The target was a DNA-binding domain-containing protein of the Orf172 type, from bacteriophage T5. Its binding site was a largely helical surface where hydrophobic side chains lay beside several lysines, bordered by loops, one of them acidic. Every structure and binding outcome described here came from computation, and nothing was measured.

Target sequence: MYFVYIFANEDQRLIPRRTKVGYSRDPFYRLKSLQLHRLPHRGLQDIVIHSVYIIDDASEFSAKLLEKAAHKKFKPMRVNFGDKFDGHTEWFDVEPHVIEKFFLSVGAKQVPIDKLIAQEQKIRKSTKK

Starting minibinder, 63 residues: QSKEEIEEELEKRFIALVDGGSSRAARLFLKALKKIMKKDDDISPEEFRERAQEFLKIIKKAQ

The first two of the binder's three helices formed the starting interface. Helix 1 ran along the target's F61, L65, K68, A69, K72 and F102. Helix 2 met the target's S105, V106 and G107 at one end, and I55, D57 and F61 toward the other. Each trial made replacements in the incumbent, the best design so far, and was compared with it.

## Trial 1: E7Y

E7Y was predicted to favor complex formation with the target. The binder's E7 had rested against the target's F61, and tyrosine kept that partner, plausibly offering the phenyl ring a more suitable neighbor than a carboxylate. Further along helix 1, V18 gained contact with the target's A69, and D19 settled against K72. This variant became the incumbent.

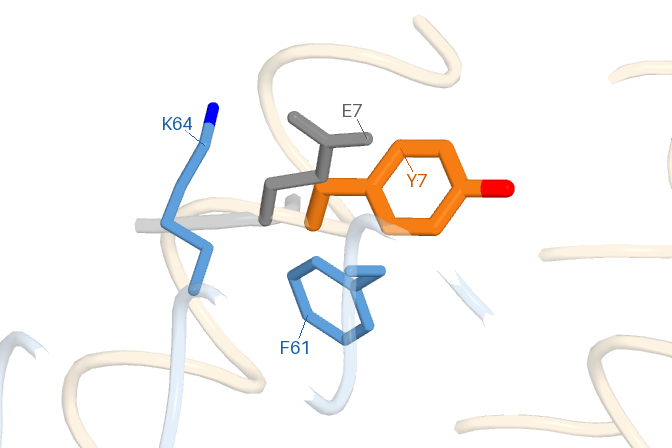
E7Y beside the target's F61 and K64, with the old side chain gray, the new one orange and target residues blue. Only one of the repeated predictions is pictured each time, with dashes for its possible hydrogen bonds; the description keeps to bonds found in a majority of the models.

## Trial 2: E11S and A26Q

E11S with A26Q greatly weakened the modelled association. The binder's E11 had lain against the target's L65 and formed a salt bridge with K68, while A26 had touched V106. Serine was too short and uncharged to make that bridge, and glutamine put a polar group beside a hydrophobic residue. The variant could not be placed reliably on the target, and either change might have been responsible. Both were discarded.

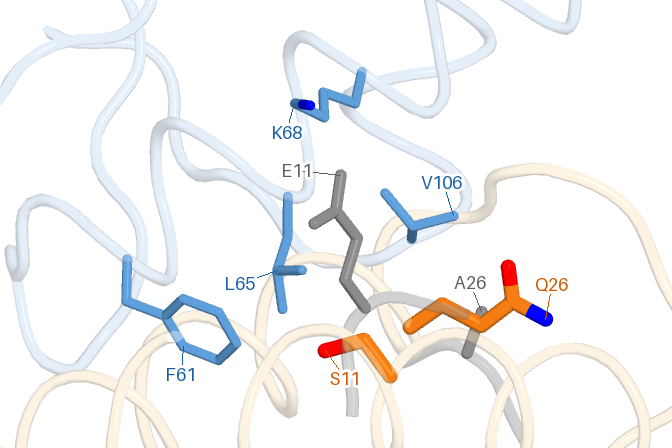
E11S and A26Q laid onto the earlier design's pose, near the target's F61, L65, K68 and V106.

## Trial 3: E11S and S23Q

After E11S and S23Q, predicted binding was reduced. The binder's S11 only grazed the target's F61, L65 and K68, the salt bridge was gone, and V18 lost A69. Q23, like the serine before it, scarcely reached the target's S105. The contacts therefore pointed to the missing glutamate as the likelier cause, and the incumbent stayed.

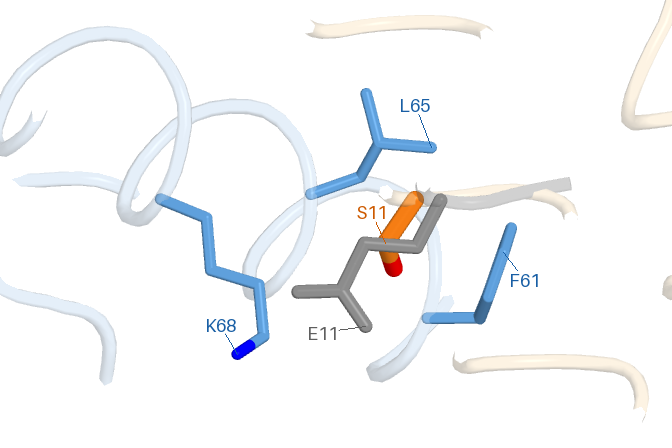
E11S with the target's F61, L65 and K68.

## Trial 4: I15L and F29W

Calculations on I15L with F29W suggested far poorer binding. The binder's I15 had nestled among the target's K68, A69 and K72, and F29 had leaned on L65. No dependable binding arrangement emerged for the variant. The larger tryptophan ring may have crowded the interface, although this pair could not separate that effect from the altered branching at 15. Neither replacement was kept.

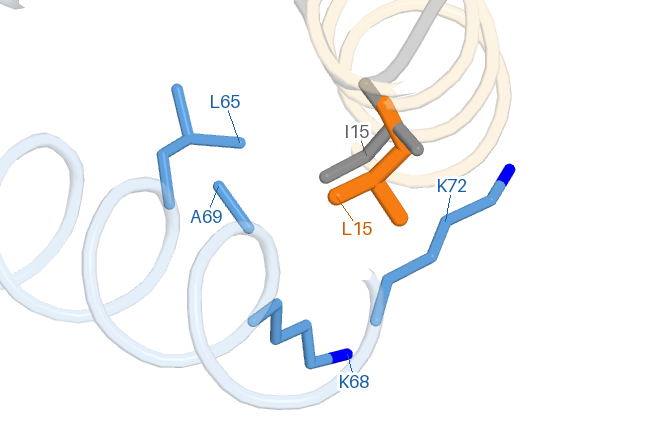
I15L with the target's L65, K68, A69 and K72.

## Trial 5: L33Y and I58V

With L33Y and I58V, predicted binding improved. The binder's L33 had contacted the target's F61 and S62, whereas tyrosine spanned F61 and D57. The binder's K34 and K38 made new contacts along the acidic loop, while L30 lost V106 and M37 lost F61. Position 58, in helix 3, had no lasting contact with the target before or after. A ring with a polar tip seemed suited to the loop's edge, but neither change was isolated. Both entered the incumbent.

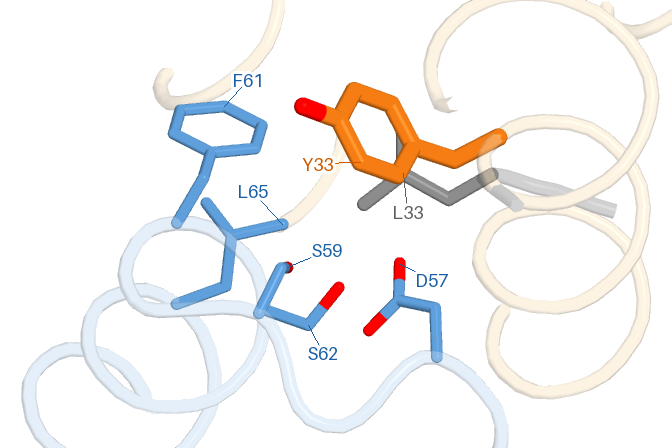
L33Y with the target's D57, S59, F61, S62 and L65.

## Trial 6: S23I and P45A

The variant with S23I and P45A behaved in the model much like the incumbent. The binder's S23 had touched the target's S105, and isoleucine extended to V106 as well. L30 also regained V106, but A26 lost it and K38 lost S59. Position 45, in helix 3, remained away from the interface. This exchange of contacts brought no clear benefit, and the pair was set aside.

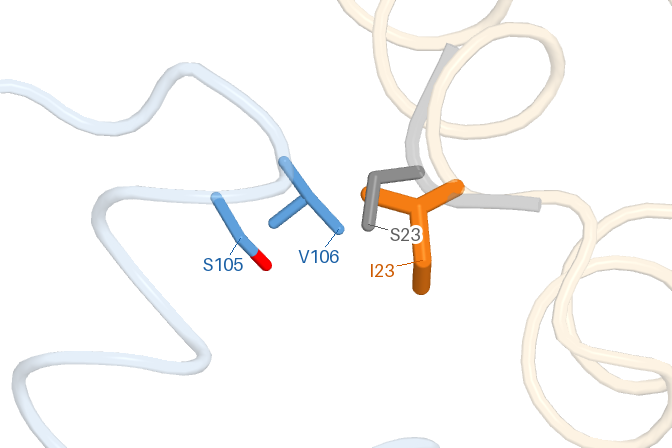
S23I with the target's S105 and V106.

## Trial 7: S23I and F55L

S23I with F55L was computed to favor complex formation. The binder's I23 again covered the target's S105 and V106, a reasonable setting for a hydrophobic side chain, and again A26 lost V106 and K38 lost S59. The binder's position 55 made no stable target contact with either side chain. The contacts did not explain the difference from trial 6, which might have arisen within helix 3. Both replacements were carried forward.

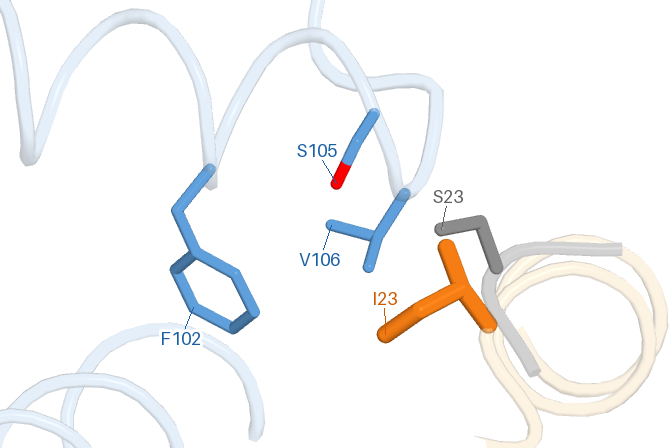
S23I with the target's F102, S105 and V106.

## Trial 8: I15L and K60E

I15L with K60E did not appreciably alter the predicted association. Leucine at binder position 15 kept the target's K68 and A69 but gave up K72, and position 60 stayed clear of the target. Leucine's acceptability here made F29W the stronger suspect in trial 4, although the incumbent had changed since then. The pair was not adopted.

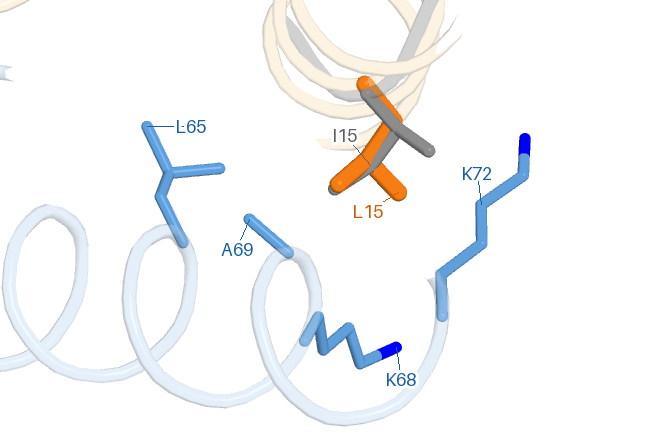
I15L with the target's L65, K68, A69 and K72.

## Trial 9: Y7V and K34R

Predicted binding after Y7V and K34R was sharply reduced. The binder's K34 had lain against the target's D56 and D57, and arginine formed a salt bridge with D56. Valine, however, only brushed the target's F61, which tyrosine had covered. The binder's L10 also lost F61, I15 lost A69 and I23 lost S105. Uncovering F61 probably cost more than the new bridge returned, and both changes were dropped.

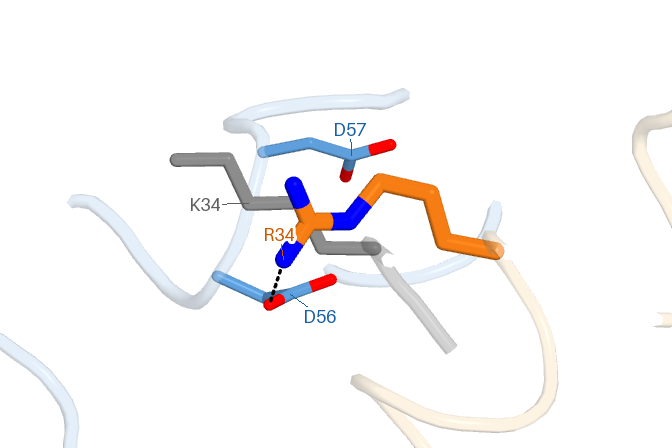
K34R with the target's D56 and D57.

## Trial 10: K12R and R27K

Evaluation of K12R with R27K suggested essentially unchanged binding. The binder's R27 had donated a hydrogen bond to the backbone of the target's S105 while lying along V106 and G107. Lysine kept the packing without the bond, and I23 lost V106. Position 12 had no persistent target contact. The hydrogen bond appeared dispensable, but the incumbent stood.

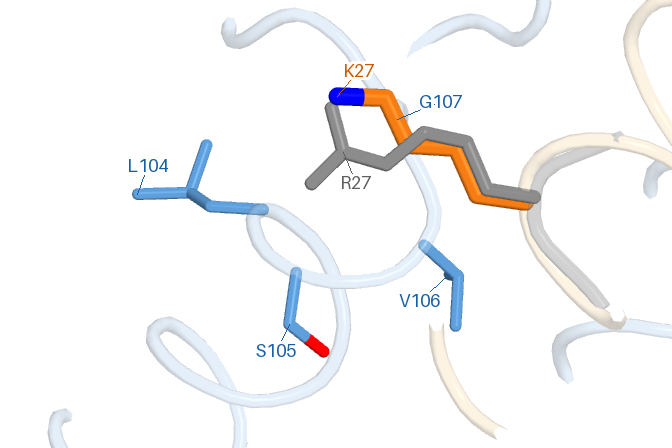
R27K with the target's L104 through G107.

## Trial 11: Y33L

With Y33L, modelled binding held about steady. The restored leucine kept the target's F61 but lost D57. The binder's M37 picked up both residues, perhaps compensating, while F29 lost L65. Tyrosine was thus not essential in this background, a caution against crediting it alone for trial 5. It nevertheless remained in the incumbent.

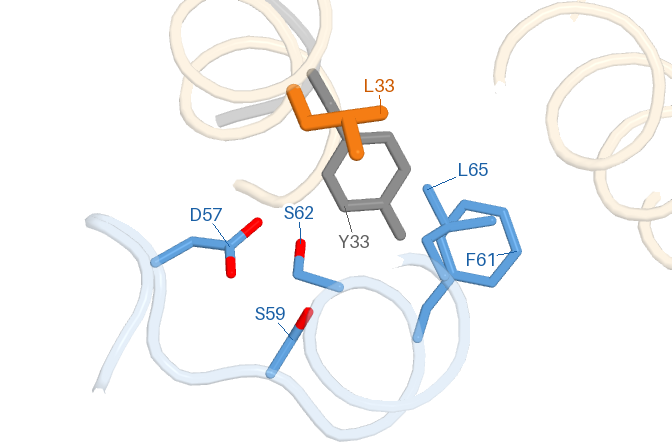
Y33L with the target's D57, S59, F61, S62 and L65.

## Trial 12: A26L and L30F

The variant with A26L and L30F was predicted to bind about as well as the incumbent. The binder's A26 had hardly reached the target's V106, whereas leucine contacted both V106 and F102. Phenylalanine at 30 retained leucine's partners, I55 and V106, and added L65 and L66. Meanwhile the binder's I15 lost A69, V18 lost F102 and I23 lost V106. The extra bulk seemed mainly to redistribute the packing, and it was not retained.

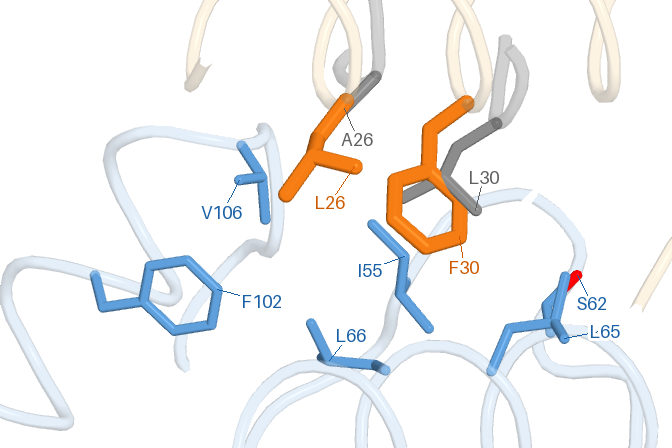
L30F and A26L with the target's I55, L65, L66, F102 and V106.

## Trial 13: I15V and R27E

I15V with R27E seemed, in the predictions, to leave complex formation unaffected. The shorter valine at binder position 15 kept the target's K68 and K72 but missed A69. Glutamate at 27 still lay along V106 and G107, without the hydrogen bond to S105. The binder's D19 also lost its salt bridge to K72. Tolerance of a charge reversal implied that the stem of residue 27 mattered more than its tip. The incumbent was unchanged.

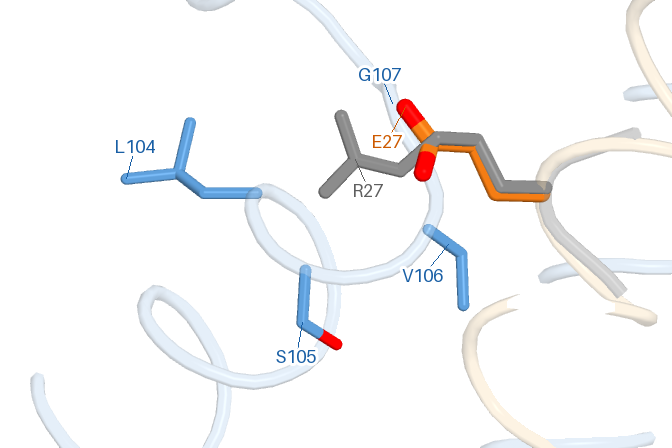
R27E with the target's L104 through G107.

## Trial 14: R27M and Y33E

R27M with Y33E severely weakened the computed association. Methionine at binder position 27 kept the target's V106 and G107 and lacked the hydrogen bond, just as the tolerated lysine and glutamate had. E33 still touched the target's F61 and gained a hydrogen bond to S62, but brought its negative charge close to D57. That repulsion was the more plausible cause, and the pair was rejected.

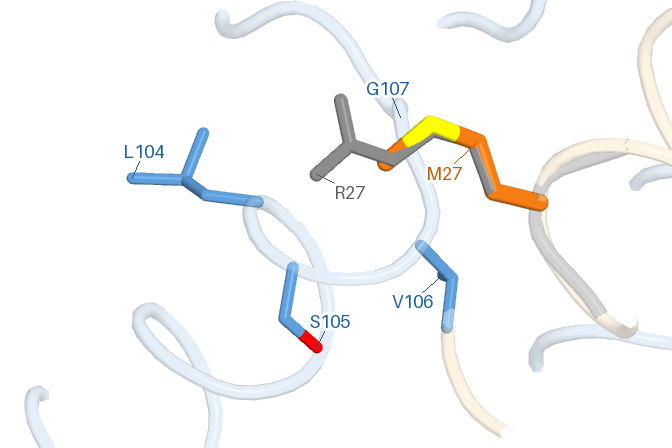
R27M with the target's L104 through G107.

## Trial 15: L30F

After L30F alone, binding was predicted to decline. The ring added the target's S62, L65 and L66 to leucine's contacts with I55 and V106. Yet the binder's I15 lost A69 and K72, and V18 traded F102 for K72, as though the ring had displaced helix 1. By comparison, A26L appeared to have offset this cost in trial 12. Leucine stayed at 30.

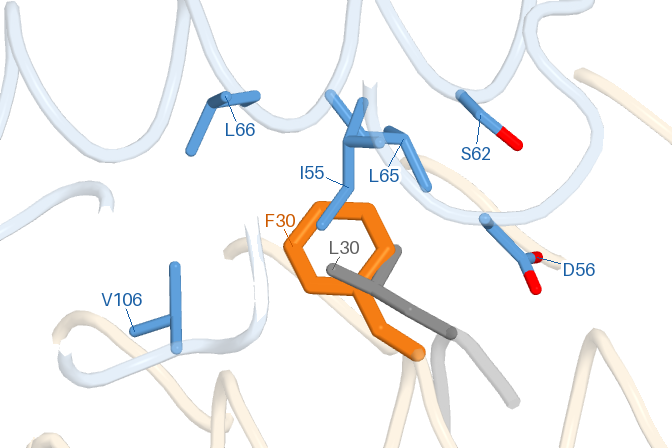
L30F with the target's I55, S62, L65, L66 and V106.

## Trial 16: Y7R and L30K

Modelling Y7R with L30K suggested much poorer binding. The binder's Y7 had covered the target's F61, and L30 had sat against I55 and V106. Both replacements put a positive charge on hydrophobic surface, where shedding water would be costly. No trustworthy complex was obtained, so their separate effects remained unknown. Both were discarded.

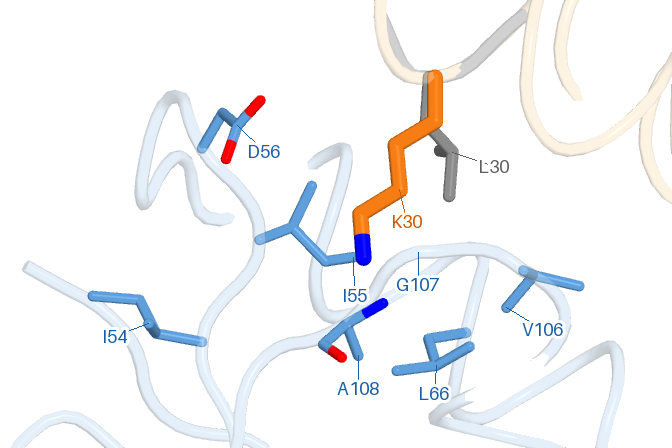
L30K laid onto the earlier design's pose, near the target's I55, L66 and V106.

## Trial 17: E11T

With E11T, predicted binding weakened. In the incumbent, the binder's E11 lay across the target's F61, L65 and K68 and formed salt bridges with K64 and K68. Threonine retained only L65. This single replacement supported the reading of trial 3, that glutamate's reach and charge suited this position. E11 was kept.

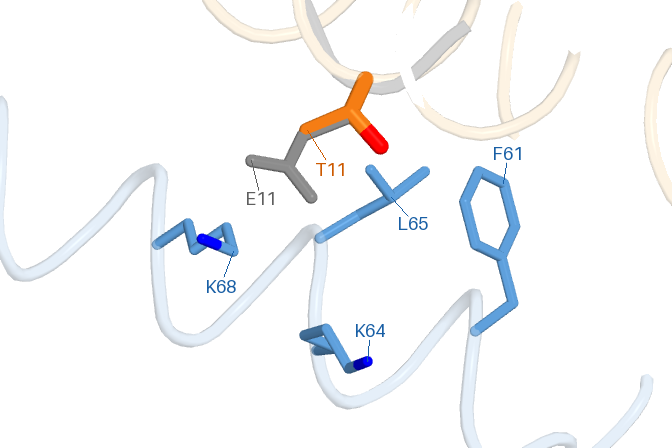
E11T with the target's F61, K64, L65 and K68.

## Trial 18: F14Q and L30F

The variant with F14Q and L30F behaved in the model as a badly compromised binder. The binder's F14 had rested on the target's L65 and A69, and L30 on I55 and V106, but the variant found no convincing position on the target. Because L30F alone had cost less, exchanging the ring at 14 for a polar amide probably deepened the loss. Neither change was adopted.

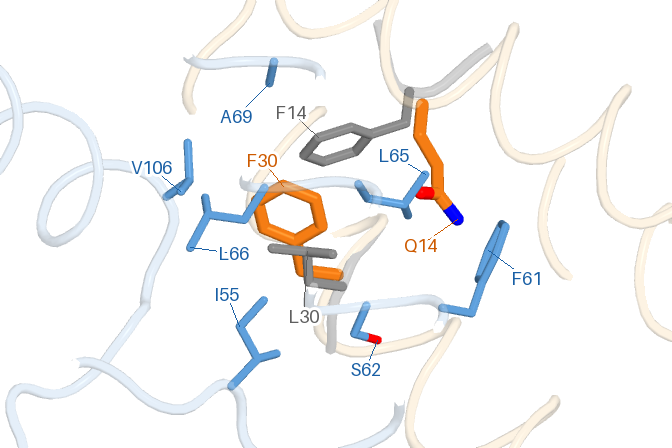
L30F and F14Q laid onto the earlier design's pose, near the target's I55, L65, A69 and V106.

## Trial 19: R27K

R27K alone left predicted complex formation about the same. As in trial 10, the binder's K27 lay along the target's V106 and G107 without the hydrogen bond to S105, and I23 lost V106. This confirmed that the model tolerated losing the bond. The incumbent kept its arginine.

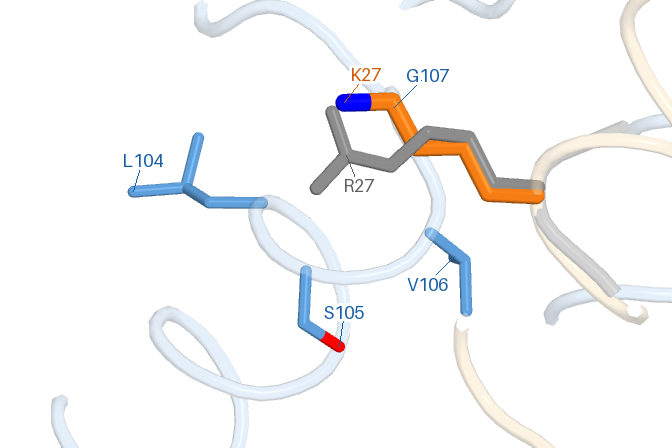
R27K with the target's L104 through G107.

## The resulting design

The best design overall came from trial 7 and carried E7Y, S23I, L33Y, F55L and I58V. It was predicted to bind far better than the starting design, with a confidently modelled interface.

Final sequence: QSKEEIYEELEKRFIALVDGGSIRAARLFLKAYKKIMKKDDDISPEEFRERAQELLKVIKKAQ

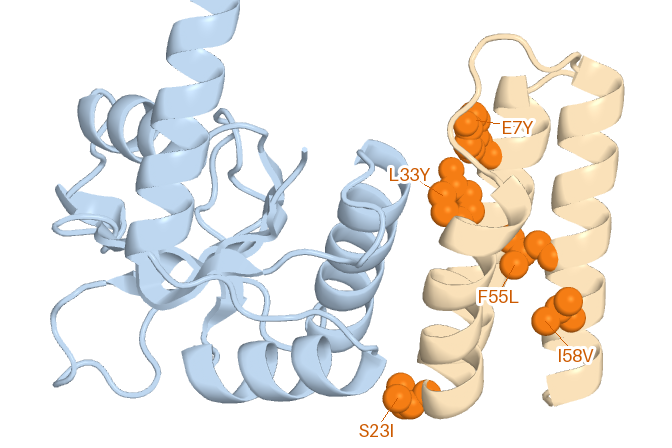
The whole final complex, with the target pale blue, the binder pale orange and side chains differing from the start as orange spheres.

The predictions favored a hydrophobic binder face with acidic support beside the target's lysines. On helix 1, that meant tyrosine at 7 joining L10 over the target's F61, glutamate at 11 reaching K64 and K68, and phenylalanine at 14 on L65 and A69. On helix 2, leucine at 30 suited the target's I55 and V106, and either tyrosine or leucine at 33 served beside F61. Isoleucine at 23 accompanied a predicted gain only when paired with F55L. Position 15 accepted isoleucine, leucine or valine, and position 27 accepted long side chains of either charge.

The predictions disfavored short polar residues at binder position 11 and phenylalanine at 30 on its own. Paired replacements also cautioned, less conclusively, against valine or arginine at 7, glutamine at 14 or 26, tryptophan at 29, lysine at 30, and an acid at 33 beside the target's D57.